User: How does a small binder grip a site where greasy helical surfaces lie among charged side chains and loops? The target is prefoldin subunit 5 from Cicadellinae.

Target sequence: MARPEELQAVDLSKLNIQQLVQVKMQVDQELNLLQDSMHSLKVAVNRFLDAKESLEKMTPECTGRGIMVPLTSSVYISGRIADASKVLLDIGTGFFIQRDLEGARDYFQRKVAFVKDQTEKIQAIGLEKSKIREVLVDVIETKLSQTASVSPKGKPTSRS

Starting binder sequence: SRREEIRRLYREIGELLAEMGALLFEDPPGLRGDADDPEARAAWERWERRTDRREEEHRREFKRLIAELEALQ

Predicted structure:
Amino acid sequence: MARPEELQAVDLSKLNIQQLVQVKMQVDQELNLLQDSMHSLKVAVNRFLDAKESLEKMTPECTGRGIMVPLTSSVYISGRIADASKVLLDIGTGFFIQRDLEGARDYFQRKVAFVKDQTEKIQAIGLEKSKIREVLVDVIETKLSQTASVSPKGKPTSRS
Amino acid sequence: SRREEIRRLYREIGELLAEMGALLFEDPPGLRGDADDPEARAAWERWERRTDRREEEHRREFKRLIAELEALQ
Repeated sequence: MARPEELQAVDLSKLNIQQLVQVKMQVDQELNLLQDSMHSLKVAVNRFLDAKESLEKMTPECTGRGIMVPLTSSVYISGRIADASKVLLDIGTGFFIQRDLEGARDYFQRKVAFVKDQTEKIQAIGLEKSKIREVLVDVIETKLSQTASVSPKGKPTSRS
Repeated sequence: SRREEIRRLYREIGELLAEMGALLFEDPPGLRGDADDPEARAAWERWERRTDRREEEHRREFKRLIAELEALQ
């Protein structure tokens, strides 16, 4: 299969500037959709990684440590860790389950792995699409320079 | 056309990723965690098994959409 850059560069040289701008707008829209989706996934991954890291720091010696316990989103009370060997999981659905530390770490690790695998795939697609966008910008700039050369002297220059 | 089909696939992939976000944070009604209660433990295991199936279905659909997109590009 021909590489996308090579194929698109050949096809793109046949398009006029108006057509190239339309293709670039579509590529930009596709990149925006990917970036929006990636942002939400990165937030989820970071939340799960933070939870996993916090659990990795918990040892039996943490029993008795002071913490701030939320009663509501705006109201906290002071408290202490009664049993560092067990935690309540907020699984993101309002459901709380008491798990041992190993079970809690395993749960978050599985969720991170599930999200991370798809995130990496989407990032690869985004990179490939960004390369296509760069080719489009170069072709548009070249055609604009060719149009300026037919008119009075002067070379337009544009940089991303 | 090919461009319209590619645009559709990006839209569907975005929708699928939004569904994954919802799946990760879905709040099943009425469930309360208590690992020491056998009924609560069974409810958790059923929910976990159901969620695992939905994640696998999501992974399969994601791979299908990606393969379709790669075939067109």

Expert: It has to cover nonpolar patches while giving nearby polar groups suitable partners. This 73-residue minibinder offers two helices joined by a loop. All structures and outcomes here are computed, with no experimental confirmation. Each trial changes the template, meaning the best binder so far.

User: What does Gly14 to His do in the binder's first helix?

Expert: It is predicted to strengthen binding, and becomes the template. Glycine only grazes the target's Ser37. Histidine hydrogen-bonds to that serine and to the backbone of Leu33, and lies against Leu33, so a polar ring seems to suit this mixed surface.

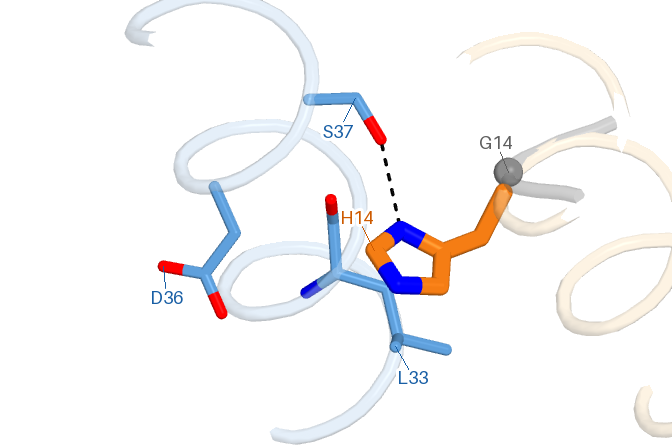
Gly14 to His, with the old residue gray, the new one orange, and the target's Leu33, Asp36 and Ser37 blue. Here and below, any dashes link polar atoms that lie close in one sampled model; the discussion ignores those that don't recur across predictions.

User: And Tyr10 to Arg, Trp44 to Val, Glu48 to Met and Glu55 to Ser together?

Expert: Computed binding goes down sharply, with no reliable placement of the binder. In the template, Tyr10 nestles among the target's Glu30, Leu34, Ile125 and Lys129, Trp44 covers target Phe95 and Ile97, and both glutamates form salt bridges. Blame cannot be apportioned.

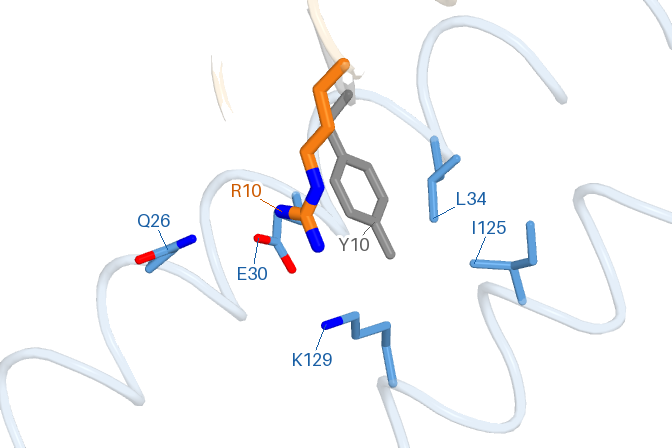
Tyr10 to Arg, overlaid on the earlier pose, near target Glu30, Leu34, Ile125 and Lys129.

User: What about Met20 to Asn, Phe25 to Trp, Glu55 to Phe and Ile66 to Asn?

Expert: This scores far below the template, again without a dependable pose. The substitutions disturb packing against the target's Leu41, Phe48, Phe114 and Lys121 and remove the charge facing its Lys111, but none is isolated.

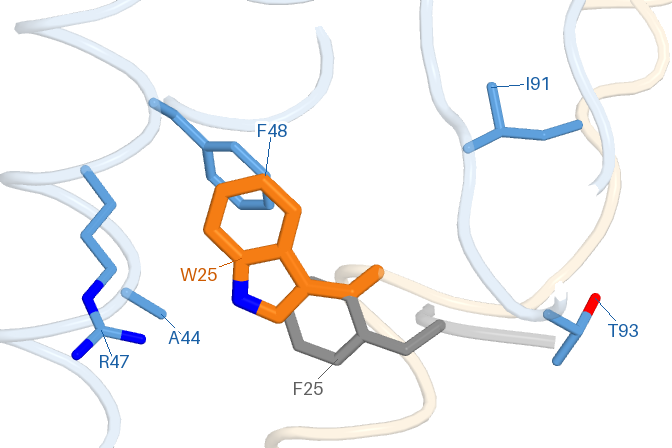
Phe25 to Trp beside target Ala44, Arg47 and Phe48.

User: Leu24 to Gln, in the first helix?

Expert: It is expected to reduce affinity. Leucine touches the target's Phe48, Phe114 and Val115. Glutamine gains a hydrogen bond to target Lys111 but leaves Phe114, and binder His58 loses its contacts. An amide probably fits this greasy patch poorly.

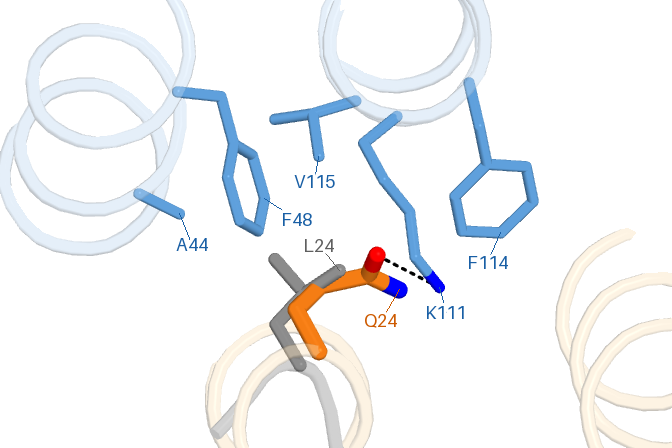
Leu24 to Gln among target Phe48, Lys111, Phe114 and Val115.

User: How about Arg7 to Thr, Tyr10 to Asn, Asp36 to Glu and Glu48 to Leu?

Expert: The set is predicted to weaken binding. Thr7 and Asn10 hydrogen-bond to the target's Glu30, but tyrosine's reach to Leu34, Ile125 and Lys129 is gone. Leu48 forfeits the salt bridges to target Arg99 and Arg110, while binder position 36 stays unengaged. Either loss could matter.

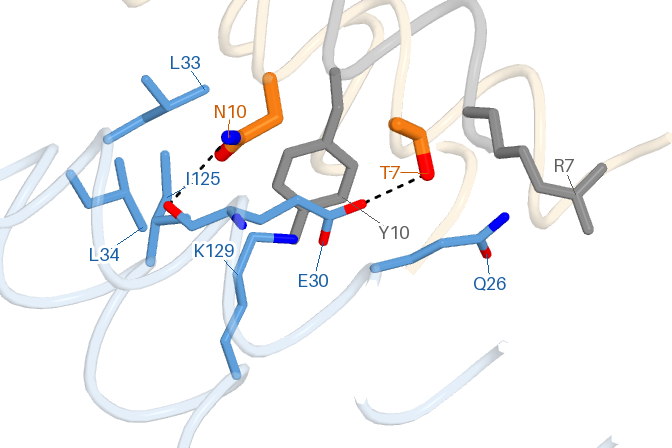
Tyr10 to Asn and Arg7 to Thr near target Gln26, Glu30 and Leu34.

User: Leu24 to Ala?

Expert: This is predicted to be harmless, though the template stays. The pose shifts, and alanine keeps only the target's Phe48. Given the glutamine result, nonpolar character may matter more here than size.

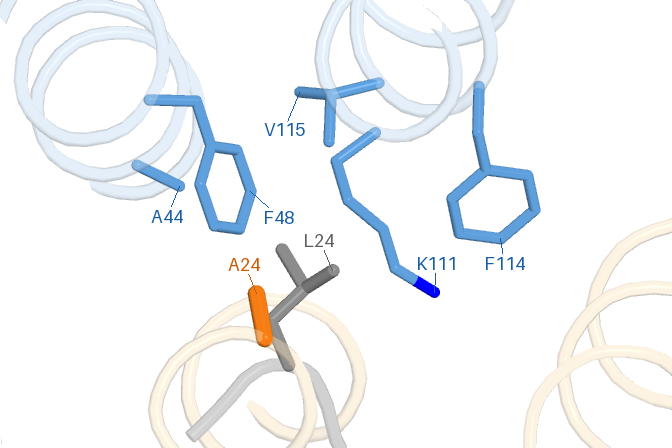
Leu24 to Ala beside target Phe48, Phe114 and Val115.

User: Arg3 to Ser, Leu17 to Tyr, Phe25 to Tyr and Glu48 to Tyr?

Expert: Computed binding goes down. Ser3 skims the target's Gln26, as arginine did, and the tyrosines hydrogen-bond to its Gln118, Arg47 and Arg110, respectively. However, binder positions 48 and 70 lose their salt bridges, which may outweigh those gains.

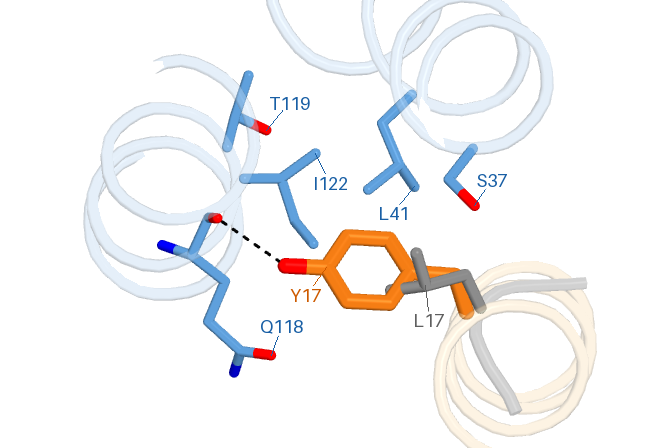
Leu17 to Tyr among target Ser37, Leu41, Gln118 and Ile122.

User: Gly21 to Thr, in the first helix?

Expert: It scores above the template and replaces it. Glycine has no lasting contact, whereas threonine brushes the target's Ser40 and Leu41, though binder His14 loses its bond to target Ser37. Threonine may fill a small gap, but such light contact hardly explains the gain.

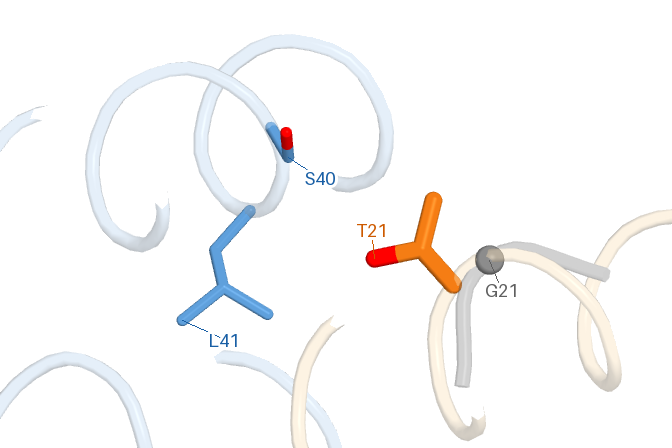
Gly21 to Thr next to target Ser40 and Leu41.

User: Glu55 to Ser alone, in the second helix?

Expert: That is predicted to be harmful. Glutamate pairs with the target's Lys111 and rests on Phe114, while serine scarcely reaches the ring. Binder Arg3 and His58 also lose hydrogen bonds. Both length and charge probably help here.

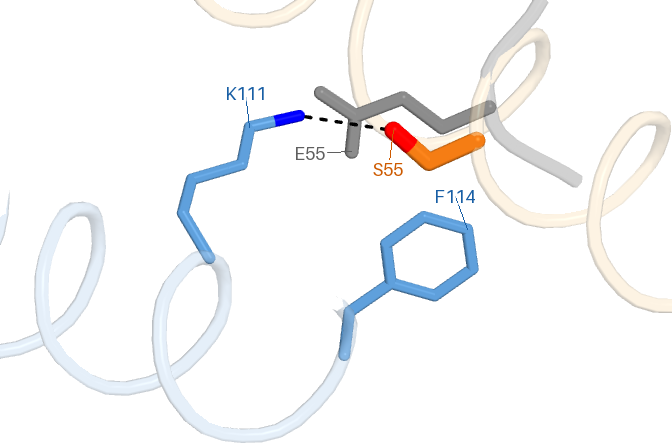
Glu55 to Ser facing target Lys111 and Phe114.

User: Ala35 to Pro, in the loop?

Expert: Computed binding is essentially unchanged, so it is not kept. Both residues merely graze the target's Gln98.

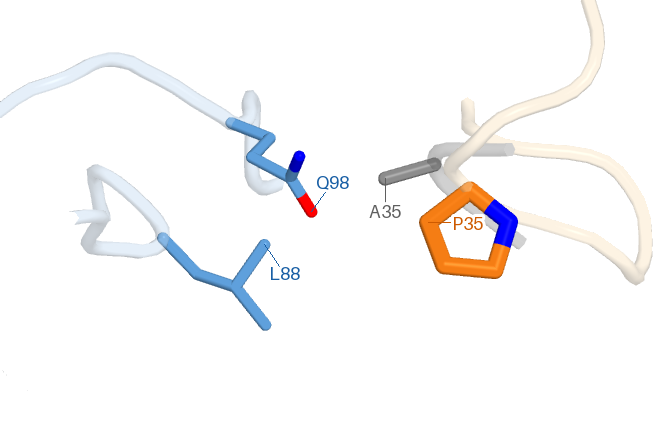
Ala35 to Pro near target Leu88 and Gln98.

User: Leu17 to Val, Phe25 to Met, Leu31 to Ala and Trp44 to Phe?

Expert: Together they are expected to enhance affinity, and all carry forward. Val17 keeps the target's Ser37 and Leu41 but leaves Gln118 and Ile122. Met25 gives up target Phe48 and adds a backbone hydrogen bond to Arg47. Ala31 finds target Val75, while Phe44 loses tryptophan's hold on Phe96 and Ile97. Smaller side chains may seat better, though the contacts offer no clear explanation.

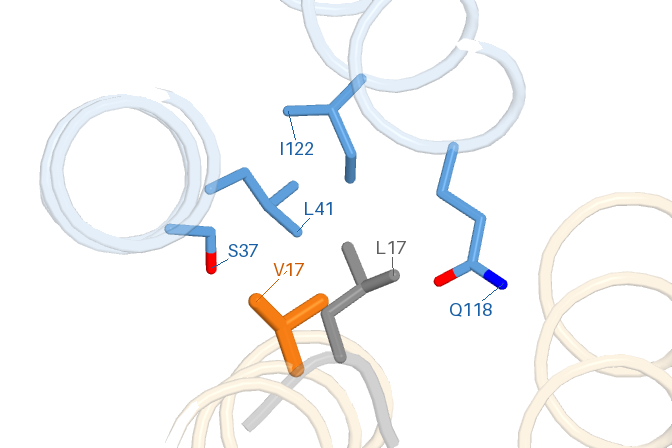
Leu17 to Val with target Ser37, Leu41, Gln118 and Ile122.

User: Ala35 to Pro, now with Arg41 to Gln, Phe62 to Leu and Lys63 to Asp?

Expert: Computed binding goes up, making this the template. Pro35 meets the target's Leu88, and both it and Gln41 hydrogen-bond with target Gln98. Leu62 retains only Ile122 of phenylalanine's target partners. Asp63 forms a salt bridge with target Lys121, where lysine had no partner. Better charge matching and loop anchoring are plausible causes, but the credit belongs to the group.

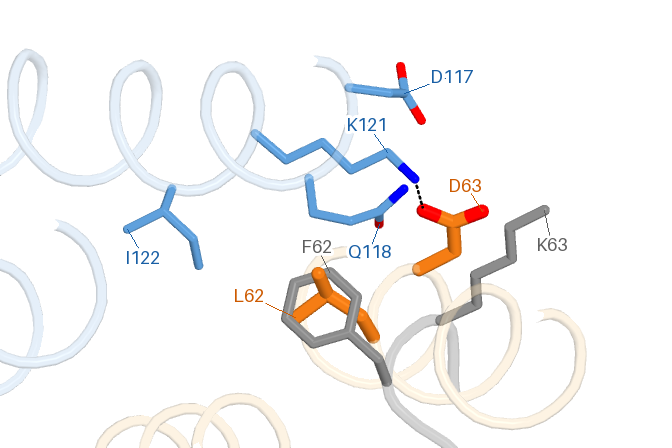
Phe62 to Leu and Lys63 to Asp near target Gln118, Lys121 and Ile122.

User: Ala31 back to Leu?

Expert: It scores level with the template, which stands. Either side chain lies on the target's Phe95, so extra bulk seems unnecessary at this loop position.

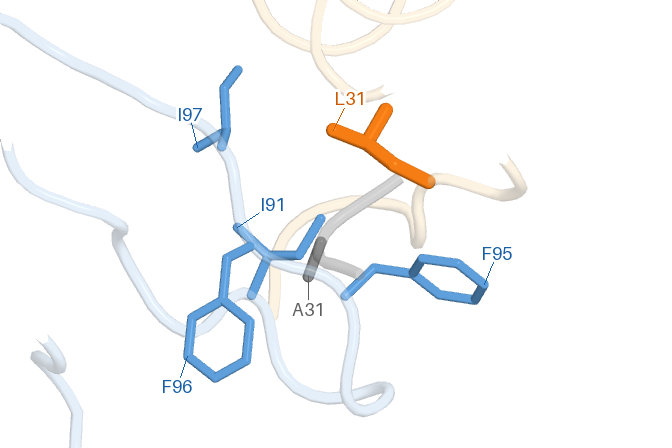
Ala31 to Leu, with the old binder overlaid on the new pose, near target Phe95, Phe96 and Ile97.

User: His14 to Leu, Asp37 to Ala, Glu55 to Gln and Ala71 to Arg?

Expert: These are predicted to weaken binding greatly. Leu14 touches the target's Leu33 and Leu34 but loses histidine's hydrogen bond, by now made to target Asp36. Gln55 reduces the salt bridge with target Lys111 to a hydrogen bond. Binder positions 37 and 71 stay off the interface, so the polar losses are the likelier causes.

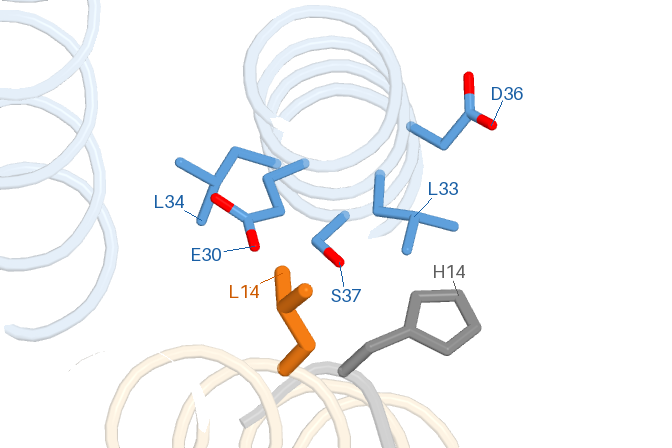
His14 to Leu beside target Leu33, Leu34 and Asp36.

User: The binder's Asp36 to Val?

Expert: Predicted affinity holds steady, and aspartate stays. Valine sits more firmly on the target's Gln98, but elsewhere the binder trades contact with target Phe95 for Ile97, perhaps an even exchange.

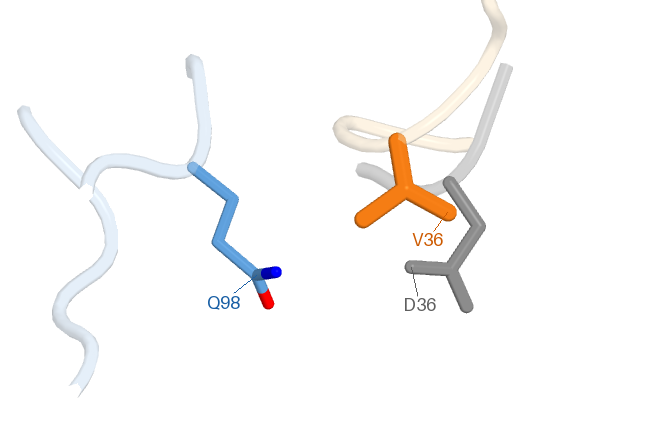
Binder Asp36 to Val beside target Gln98.

User: Arg11 to Trp, Met20 to Trp, Pro35 to Trp and Asp36 to Leu?

Expert: The combination is expected to reduce affinity. Trp11 settles on the target's Leu33, but the other new residues find no stable partner. Methionine's packing on target Phe114 and Gln118 disappears, as does proline's grip on Leu88 and Gln98. The larger side chains may fit poorly.

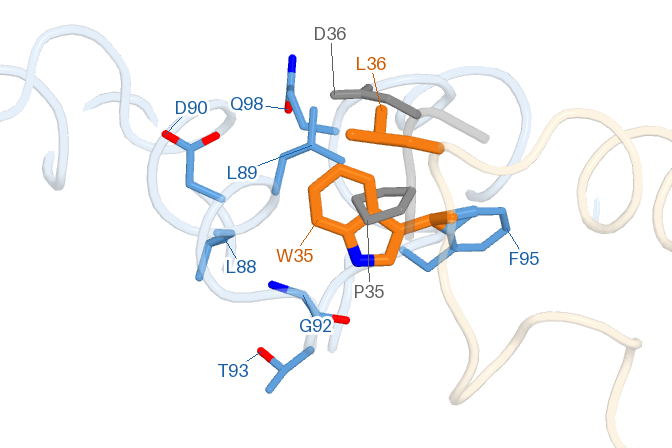
Pro35 to Trp and Asp36 to Leu near target Leu88, Phe95 and Gln98.

User: Met20 to Gly?

Expert: Computed binding barely moves, and the template is retained. Glycine hardly reaches the target's Phe114, but binder Thr21, Leu24 and Ala31 gain contacts, possibly offsetting this and other losses.

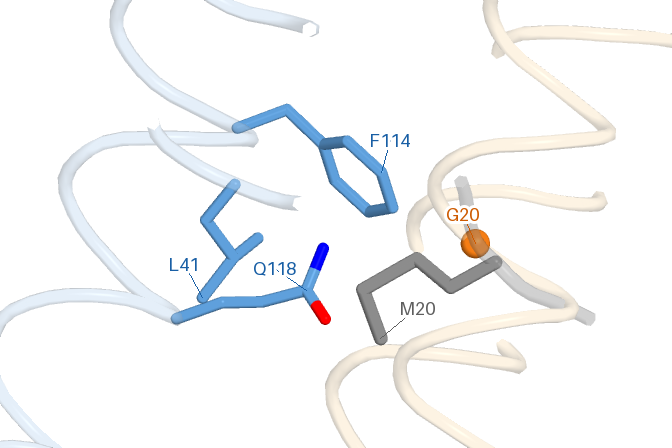
Met20 to Gly facing target Leu41, Phe114 and Gln118.

User: Which design is best overall?

Expert: The template carrying His14, Val17, Thr21, Met25, Ala31, Pro35, Gln41, Phe44, Leu62 and Asp63. It scores far above the start, with a confidently predicted interface.

Its sequence: SRREEIRRLYREIHELVAEMTALLMEDPPGARGDPDDPEAQAAFERWERRTDRREEEHRRELDRLIAELEALQ

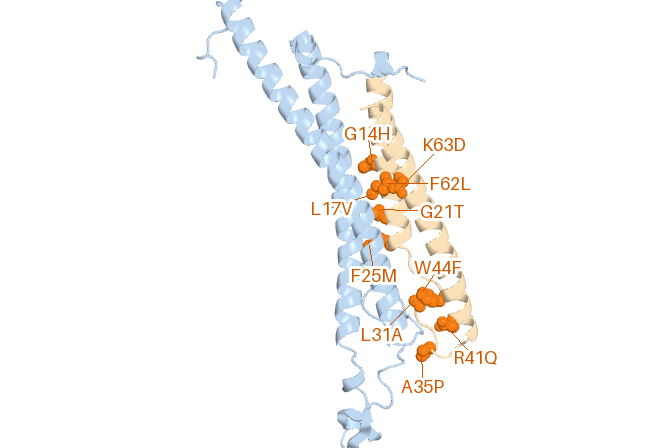
The final complex, with the target pale blue, the binder pale orange and side chains differing from the start as orange spheres.

User: So what does this target want from a binder?

Expert: The predictions favor modest nonpolar side chains bordered by matched polar groups. Single substitutions support histidine at binder position 14, near the target's Leu33 and Asp36; threonine at 21, by its Ser40 and Leu41; a nonpolar residue at 24, on its Phe48; and glutamate at 55, facing its Lys111.

Grouped trials suggest, less firmly, keeping binder Tyr10 against target Leu34 and Ile125, aliphatic residues at 17, 25 and 62, and acids at 48 and 63 opposite target Arg99, Arg110 and Lys121. Binder Pro35 and Gln41 appear to secure the target's Gln98, while positions 20, 31 and 36 tolerate some change. The predictions argue against glutamine at 24, stripping away the acids that face the target's basic residues, and adding several large aromatic rings at once.